# Fitting a helical minibinder to a DUF3124 sheet

A sheet that mixes greasy side chains with serines, threonines and charged groups poses an awkward problem: a binder has to bury the former without leaving the latter short of partners. The target here was a DUF3124 domain-containing protein from Cyanophyceae, and the binder was a 72-residue helical miniprotein. All structures and outcomes were computed, and none was confirmed by experiment.

Target sequence: MRLGGLIAVGLMAACAPSPPRSTAPNPMPTTGVPLGLAVNPNVTEIAPDQLPPVAQGQVVYVPVYSEIYDFGPSRPFQLTATLSLRNTDPVHPIFVEAVDYYDSSGTLVTAYLSQPLKLGPLASTAVVVESGNTFGGSGANFLVTWRAATSVSDPVIEAVMISTASQQGVSFLSLGRVIEER

Starting binder: SFKIAIVGLILIALMSRDRRSAEQDIAYARGRLSDELMDVIDRYAKAVFEGGSEEEKERLNREVIRLLREEQ

The two are predicted to dock like this:
């Protein structure tokens, strides 16, 4: 009848000795929030079952560099990458289904979207890969998947790499490349 | 990482000479970044779209990044 004592013992599993967390170097599921989410009415989450049929869509590959080498072979120069996703259509929304970040081995590191995004006409968003805390290295990439319910102008999907860790400013662009028309 | 994201968008637009995107992103950033950073961004945009030298554009690009770092 009174089973509270036994269940309290089961509770202590949460207070049990914490095993060493070995996963600090493991990529965390994204905590990055796309710029403007919950604030910009044209950057909104949408349930997967509310996605329209694919009338047009693409998978877009964007090379990303979280480090580069200067002239010291033992210590690479750390970079922050900002991925830009821009709906160029002045009339129609697009739906971003996935923003996935892969390391140089082709292993998924972070899935930045927990839900698809609706980008209203001419709306944009961004995702940041912070320097010093990524496993991406110099051969990482994004894969971005999007669709539209009608014919639209192709979105602009590209990244900028900047140094936030040195006194010298470094910046350069990485352009998206369409690898699949849907 | 809000400031990094919005400055990243502005830099992409300016380095790509995309006036529409730059105007949109700068308008969004106004009031959300320091006056000093916004002033340098405005000068960089002017140099990009009104025929500033490559040396001036490069200097202003670096100044944007420096000020972004100081605001972190």
């Amino acid at each position: 009848m009174r089973l509270g004592g036994l269940i309290a013992v089961g509770l202590m599993a949460a207070c049990a000795p914490s095993p060493p967390r070995s996963t600090a170097p493991n990529p965390m599921p994204t905590t990055g929030v796309p710029l403007g989410l919950a604030v910009n009415p044209n950057v909104t989450e949408i349930a997967p079952d509310q996605l329209p049929p694919v009338a047009q869509g693409q998978v877009v590959y964007v090379p990303v560099y979280s480090e580069i080498y200067d002239f010291g072979p033992s210590r690479p120069f750390q970079l922050t990458a900002t991925l830009s996703l821009r709906n160029t259509d002045p009339v129609h929304p697009i739906f971003v289904e996935a923003v996935d970040y892969y390391d140089s081995s082709g292993t998924l590191v972070t899935a930045y979207l927990s839900q698809p995004l609706k980008l209203g006409p001419l709306a944009s968003t961004a995702v940041v890969v912070e320097s010093g805390n990524t496993f991406g290295g110099s051969g990482a990439n994004f894969l971005v998947t999007w669709r539209a319910a009608t014919s639209v102008s192709d979105p602009v999907i590209e990244a900028v790499m900047i140094s936030t860790a040195s006194q010298q400013g470094v910046s350069f662009l990485s352009l998206g490349r369409v690898i699949e028309e849907r | 990482s809000f400031k990094i994201a919005i400055v990243g968008l502005i830099l992409i637009a300016l380095m790509s000479r995309d006036r529409r995107s730059a105007e949109q992103d700068i308008a969004y950033a106004r009031g959300r970044l320091s006056d000093e950073l916004m002033d340098v961004i405005d000068r960089y945009a002017k140099a990009v779209f009104e025929g500033g030298s490559e040396e001036e554009k490069e200097r202003l690009n670096r100044e944007v990044i420096r000020l972004l770092r100081e605001e972190q």

Each step made one or more swaps in the best design so far and was compared with that design.

## 1. I12K

The binder's I12, in helix 1, rested against target strand residues E158, A159, V160 and L173. The I12K variant was predicted to bind less strongly than the starting design. It could not be placed reliably on the target and was dropped. Burying a charge in this largely nonpolar patch was probably costly, even with E158 nearby.

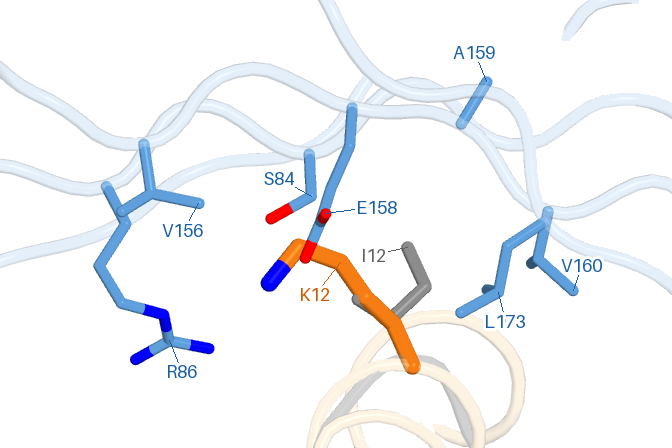
I12K laid onto the earlier design's pose near target E158, V160 and L173, with the old side chain gray, the new one orange and target residues blue. Dashes in these pictures mark polar contacts in a single prediction; some don't hold up in repeat predictions, and the text doesn't count them.

## 2. L9M

Also in helix 1, L9 lay against the target's S84 and A126. Our model suggested that L9M greatly enhanced recognition of the target, and it was kept. Methionine lay along target S124, T125 and A126, and also touched S84 in later models. Its flexible, unbranched chain may have followed these small residues better than leucine's fork.

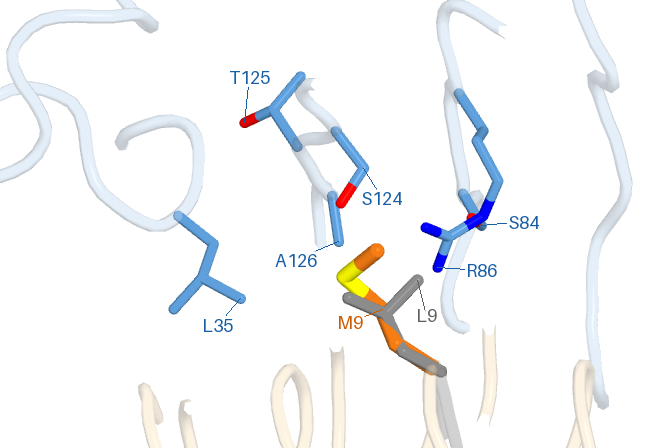
L9M beside target S84, S124, T125 and A126.

## 3. S16A

S16, further along helix 1, only grazed the target's E158 and L173. Predicted binding of the S16A variant was weaker than that of the best design so far, so serine stayed. Alanine kept just a faint contact with L173. The hydroxyl may have offered E158 a polar neighbor, although no steady hydrogen bond was seen.

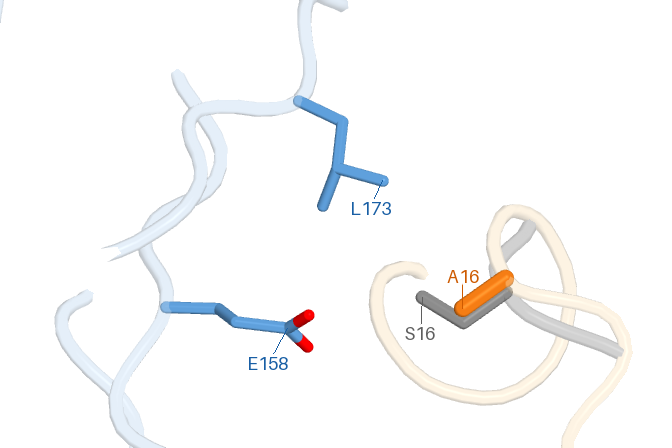
S16A near target E158 and L173.

## 4. D25L

In helix 2, the binder's D25 formed a salt bridge with the target's R86. Introducing D25L sharply compromised the predicted affinity, and it was rejected. The variant had no dependable docking position. Leucine resembles aspartate in shape but has no charge, so it presumably left the arginine without its counterion.

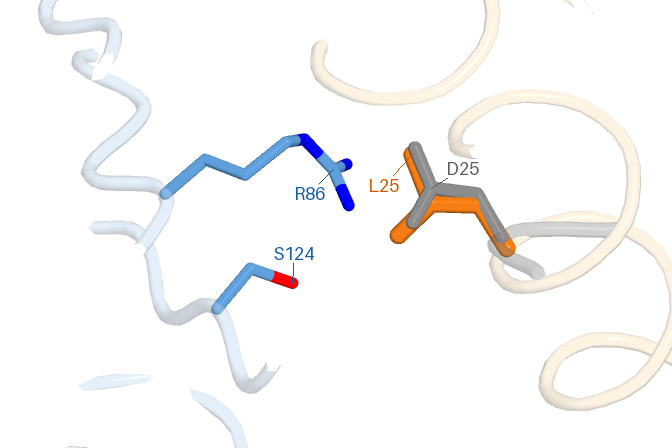
D25L laid onto the earlier design's pose, near target R86 and S124.

## 5. L11F

L11, in helix 1, made only glancing contact with the target's I162. The binder with L11F was predicted to underperform the best design so far and was set aside. The ring reached target I162 and S171, and binder I65 gained target T164, but binder M15 lost target F172. The extra bulk may have disturbed neighboring packing by more than it contributed.

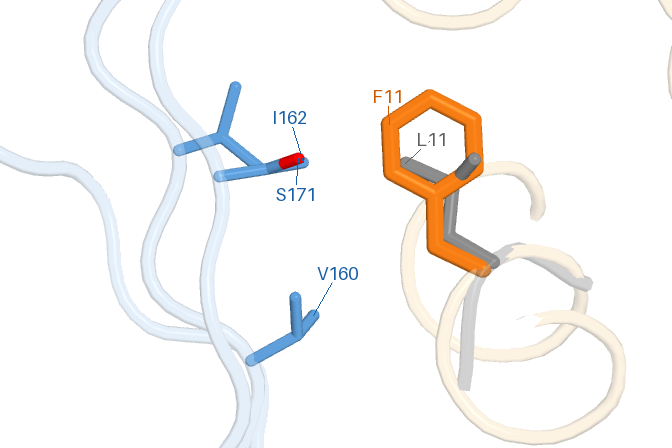
L11F beside target V160, I162 and S171.

## 6. Q24T

Q24, in helix 2, hydrogen-bonded to the backbone of the target's L122. Modelled binding by the Q24T variant trailed that of the best design so far, so glutamine was retained. Threonine made no lasting contact with the target. Although polar, it was probably too short to reach that backbone.

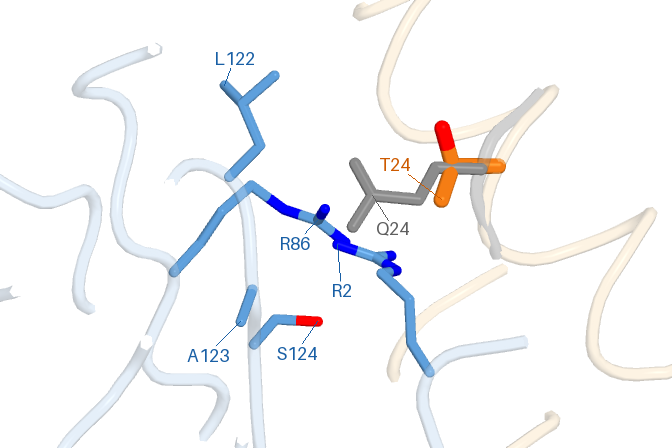
Q24T near target L122, A123 and S124.

## 7. F2Q

At the start of helix 1, F2 only brushed the target's loop residue L35 in the current design. The F2Q variant seemed, by prediction, to bind more strongly than the best design so far, and it was carried forward. Glutamine settled against L35, though that contact did not persist in later models. A polar tip may simply have suited this peripheral position better than an underused aromatic ring.

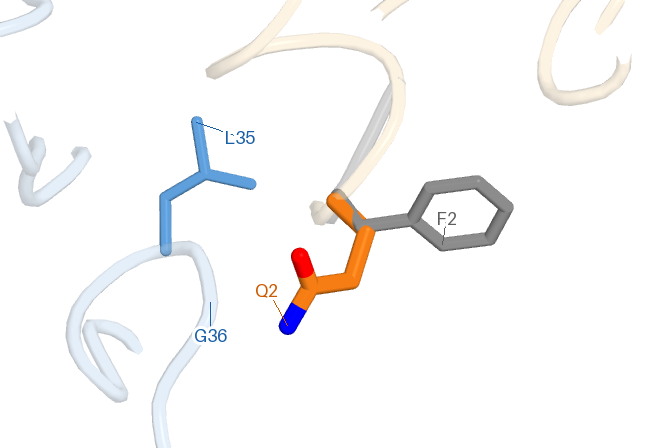
F2Q beside target L35 and G36.

## 8. M9W

The binder's M9 now touched the target's S84 and A126. Our model suggested that M9W severely hindered recognition, and methionine stayed. No trustworthy bound arrangement emerged. A rigid indole was probably too large for the space between helix 1 and the sheet.

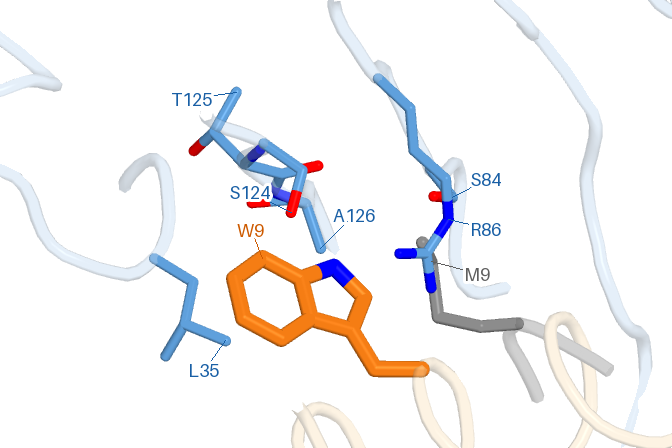
M9W near target S84, S124, T125 and A126.

## 9. R69K

In helix 4, R69 leaned on the target's T164 and hydrogen-bonded to the backbone of S166. For the R69K variant, computed binding was on par with that of the best design so far, and the swap was not adopted. Lysine kept the T164 contact but lost the hydrogen bond, while binder I65 also reached T164. Either that bond was worth little or the added packing offset its loss.

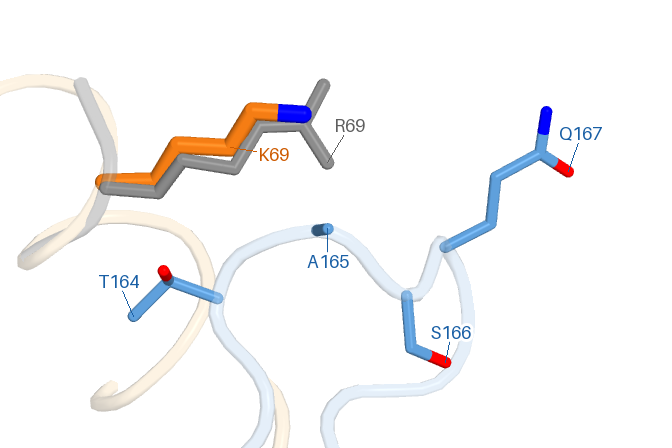
R69K beside target T164, A165 and S166.

## 10. I12M

The binder's I12 still sat against target E158, A159, V160 and L173. With I12M, the predicted affinity declined, so isoleucine remained. Methionine kept all those neighbors and added target T82 and S84, so the contacts alone did not explain the loss. Perhaps compact, branched isoleucine fitted more snugly and gave up less freedom on binding.

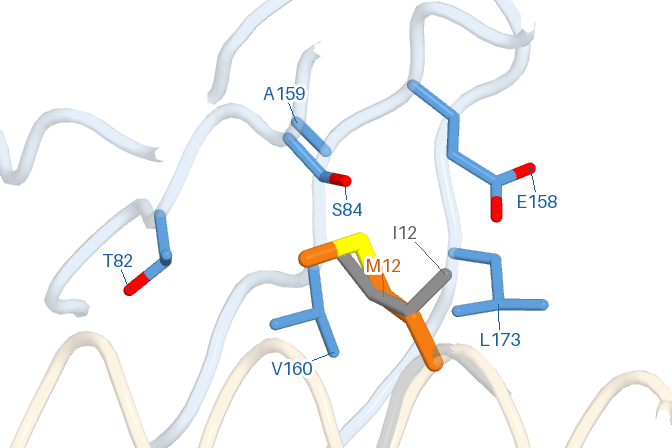
I12M among target T82, S84, E158, V160 and L173.

## 11. Y28F and R69G

Y28, in helix 2, rested on the target's L35, while R69, in helix 4, touched target T164 and bonded to the S166 backbone. The binder with Y28F and R69G was predicted to outbind the best design so far, and both swaps were kept.

F28 contacted target V39 as well as L35. G69 hardly reached T164, but binder I65 and L68 now lay against it. Losing the tyrosine hydroxyl may have suited the greasy loop, and losing the arginine may have let helix 4 settle closer. Neither swap was tested alone, so the credit could not be divided.

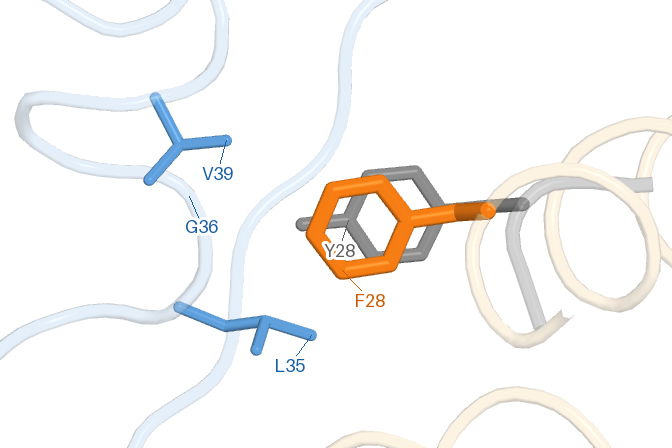
Y28F beside target L35, G36 and V39.

## 12. D25E

This swap returned to the binder's D25 and its salt bridge with target R86. Predicted binding by the D25E variant resembled that of the best design so far, and aspartate was left in place. Glutamate preserved the bridge and added a hydrogen bond to target S124, with no net benefit. The charge apparently mattered more than the exact length.

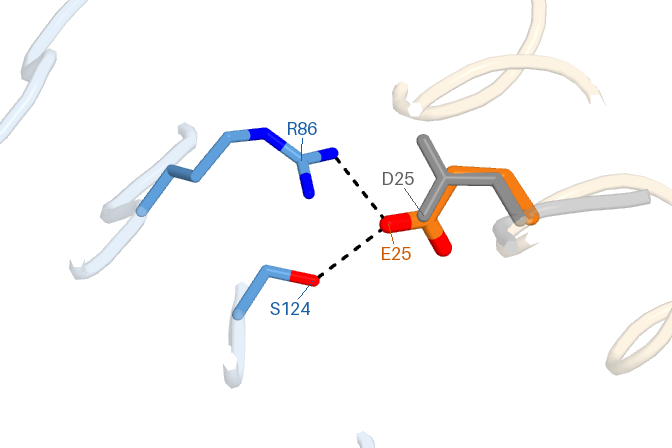
D25E beside target R86 and S124.

## 13. I6V and M9F

In helix 1, I6 touched the target's L35, and M9 lay across target S84, T125 and A126. The variant with I6V and M9F seemed, in the prediction, to bind far less strongly than the best design so far, and both were discarded. Its position on the target was uncertain. An aromatic clash at binder position 9 would fit the tryptophan result, but valine's shorter reach toward L35 could also have contributed.

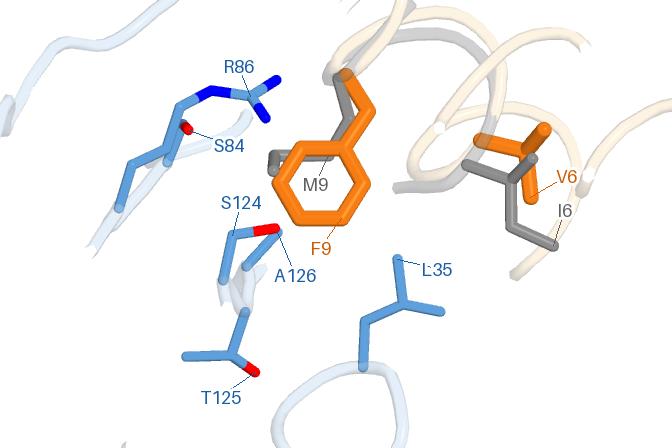
M9F and I6V near target L35, S84, T125 and A126.

## 14. A5R

The small A5 of helix 1 sat against the target's L35. Our model suggested that A5R badly hindered recognition, so it was rejected. Arginine hydrogen-bonded to the backbone of target V33 and touched L35, A126, V127 and V128, while binder M9 gained target S124. Those additions did not account for the loss, but forcing a bulky, charged group among nonpolar residues was a likely cost.

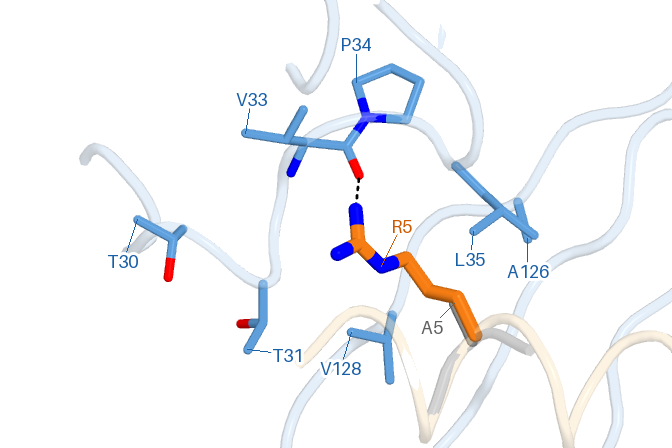
A5R among target V33, L35, A126 and V128.

## 15. D25Y

Here tyrosine replaced the binder's D25, the salt-bridge partner of target R86. The computed binding of the D25Y variant was much weaker than that of the best design so far, and it was dropped. No convincing complex was obtained. Aromatic rings can stack with arginine, but this one apparently could not stand in for a carboxylate.

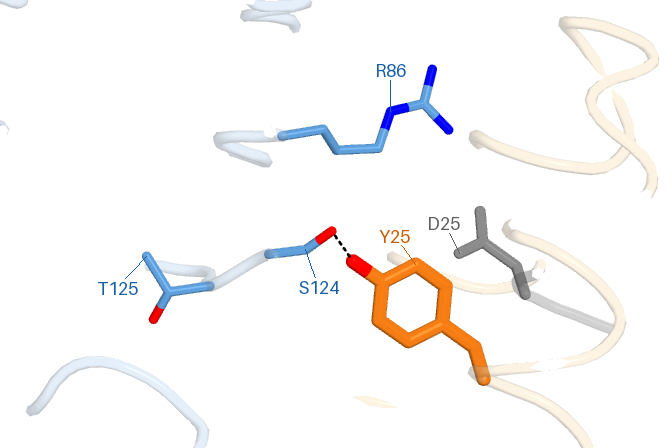
D25Y near target R86, S124 and T125.

## 16. I12V and D25A

The binder's I12 covered target E158, A159, V160 and L173, and its D25 paired with target R86. Introduced together, I12V and D25A greatly reduced the predicted affinity, and neither was kept.

Valine lost target A159 and picked up S84, while alanine had no consistent target contact. New contacts from binder M9 to target S124, binder R20 to target L122, and a hydrogen bond from binder S16 to target E158 did not compensate. The missing salt bridge was a likely cause, given the other uncharged swaps there, but valine's share was unknown.

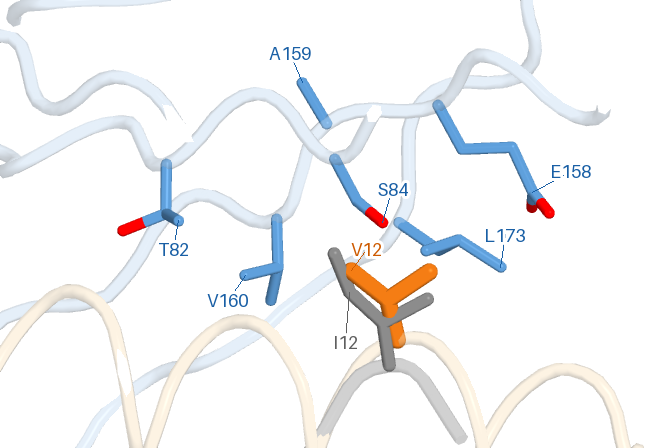
I12V among target S84, E158, A159, V160 and L173.

## What this target wants from a binder

The best design overall came from step 11 and carried F2Q, L9M, Y28F and R69G. It was predicted to bind far better than the start, with a confidently modelled interface.

Final binder: SQKIAIVGMILIALMSRDRRSAEQDIAFARGRLSDELMDVIDRYAKAVFEGGSEEEKERLNREVIRLLGEEQ

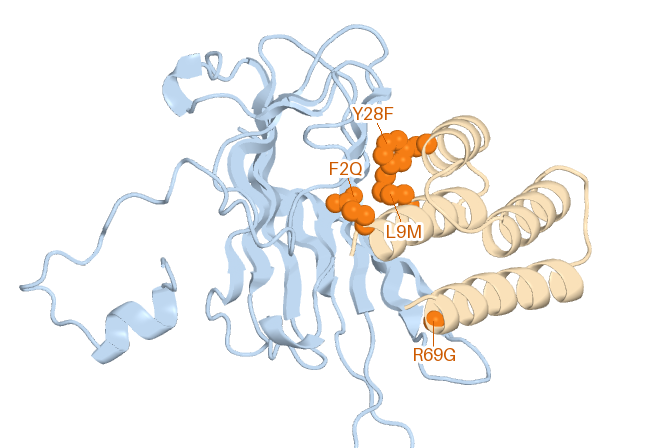
The final complex, with the target pale blue, the binder pale orange and the side chains that differ from the start as orange spheres.

On helix 1, the predictions favored closely fitted nonpolar side chains: flexible methionine at 9 over target S84, T125 and A126, isoleucine at 12 against target V160 and L173, and a small residue at 5 beside target L35. Glutamine was preferred at the peripheral position 2, and serine at 16.

On helix 2, they favored a carboxylate at 25 for target R86, and glutamine's reach at 24 for the target's L122 backbone. Phenylalanine at 28, against target L35 and V39, helped or was at least tolerated alongside glycine at 69. Binder M15, S21, N61 and I65 also contributed contacts, but were never varied.

The predictions argued against removing the acid at binder position 25, putting a positive charge at 5 or 12, and adding aromatic bulk at 9 or 11. Several variants touched more of the target yet had weaker predicted binding, so fit and chemical match were better guides than extra contact.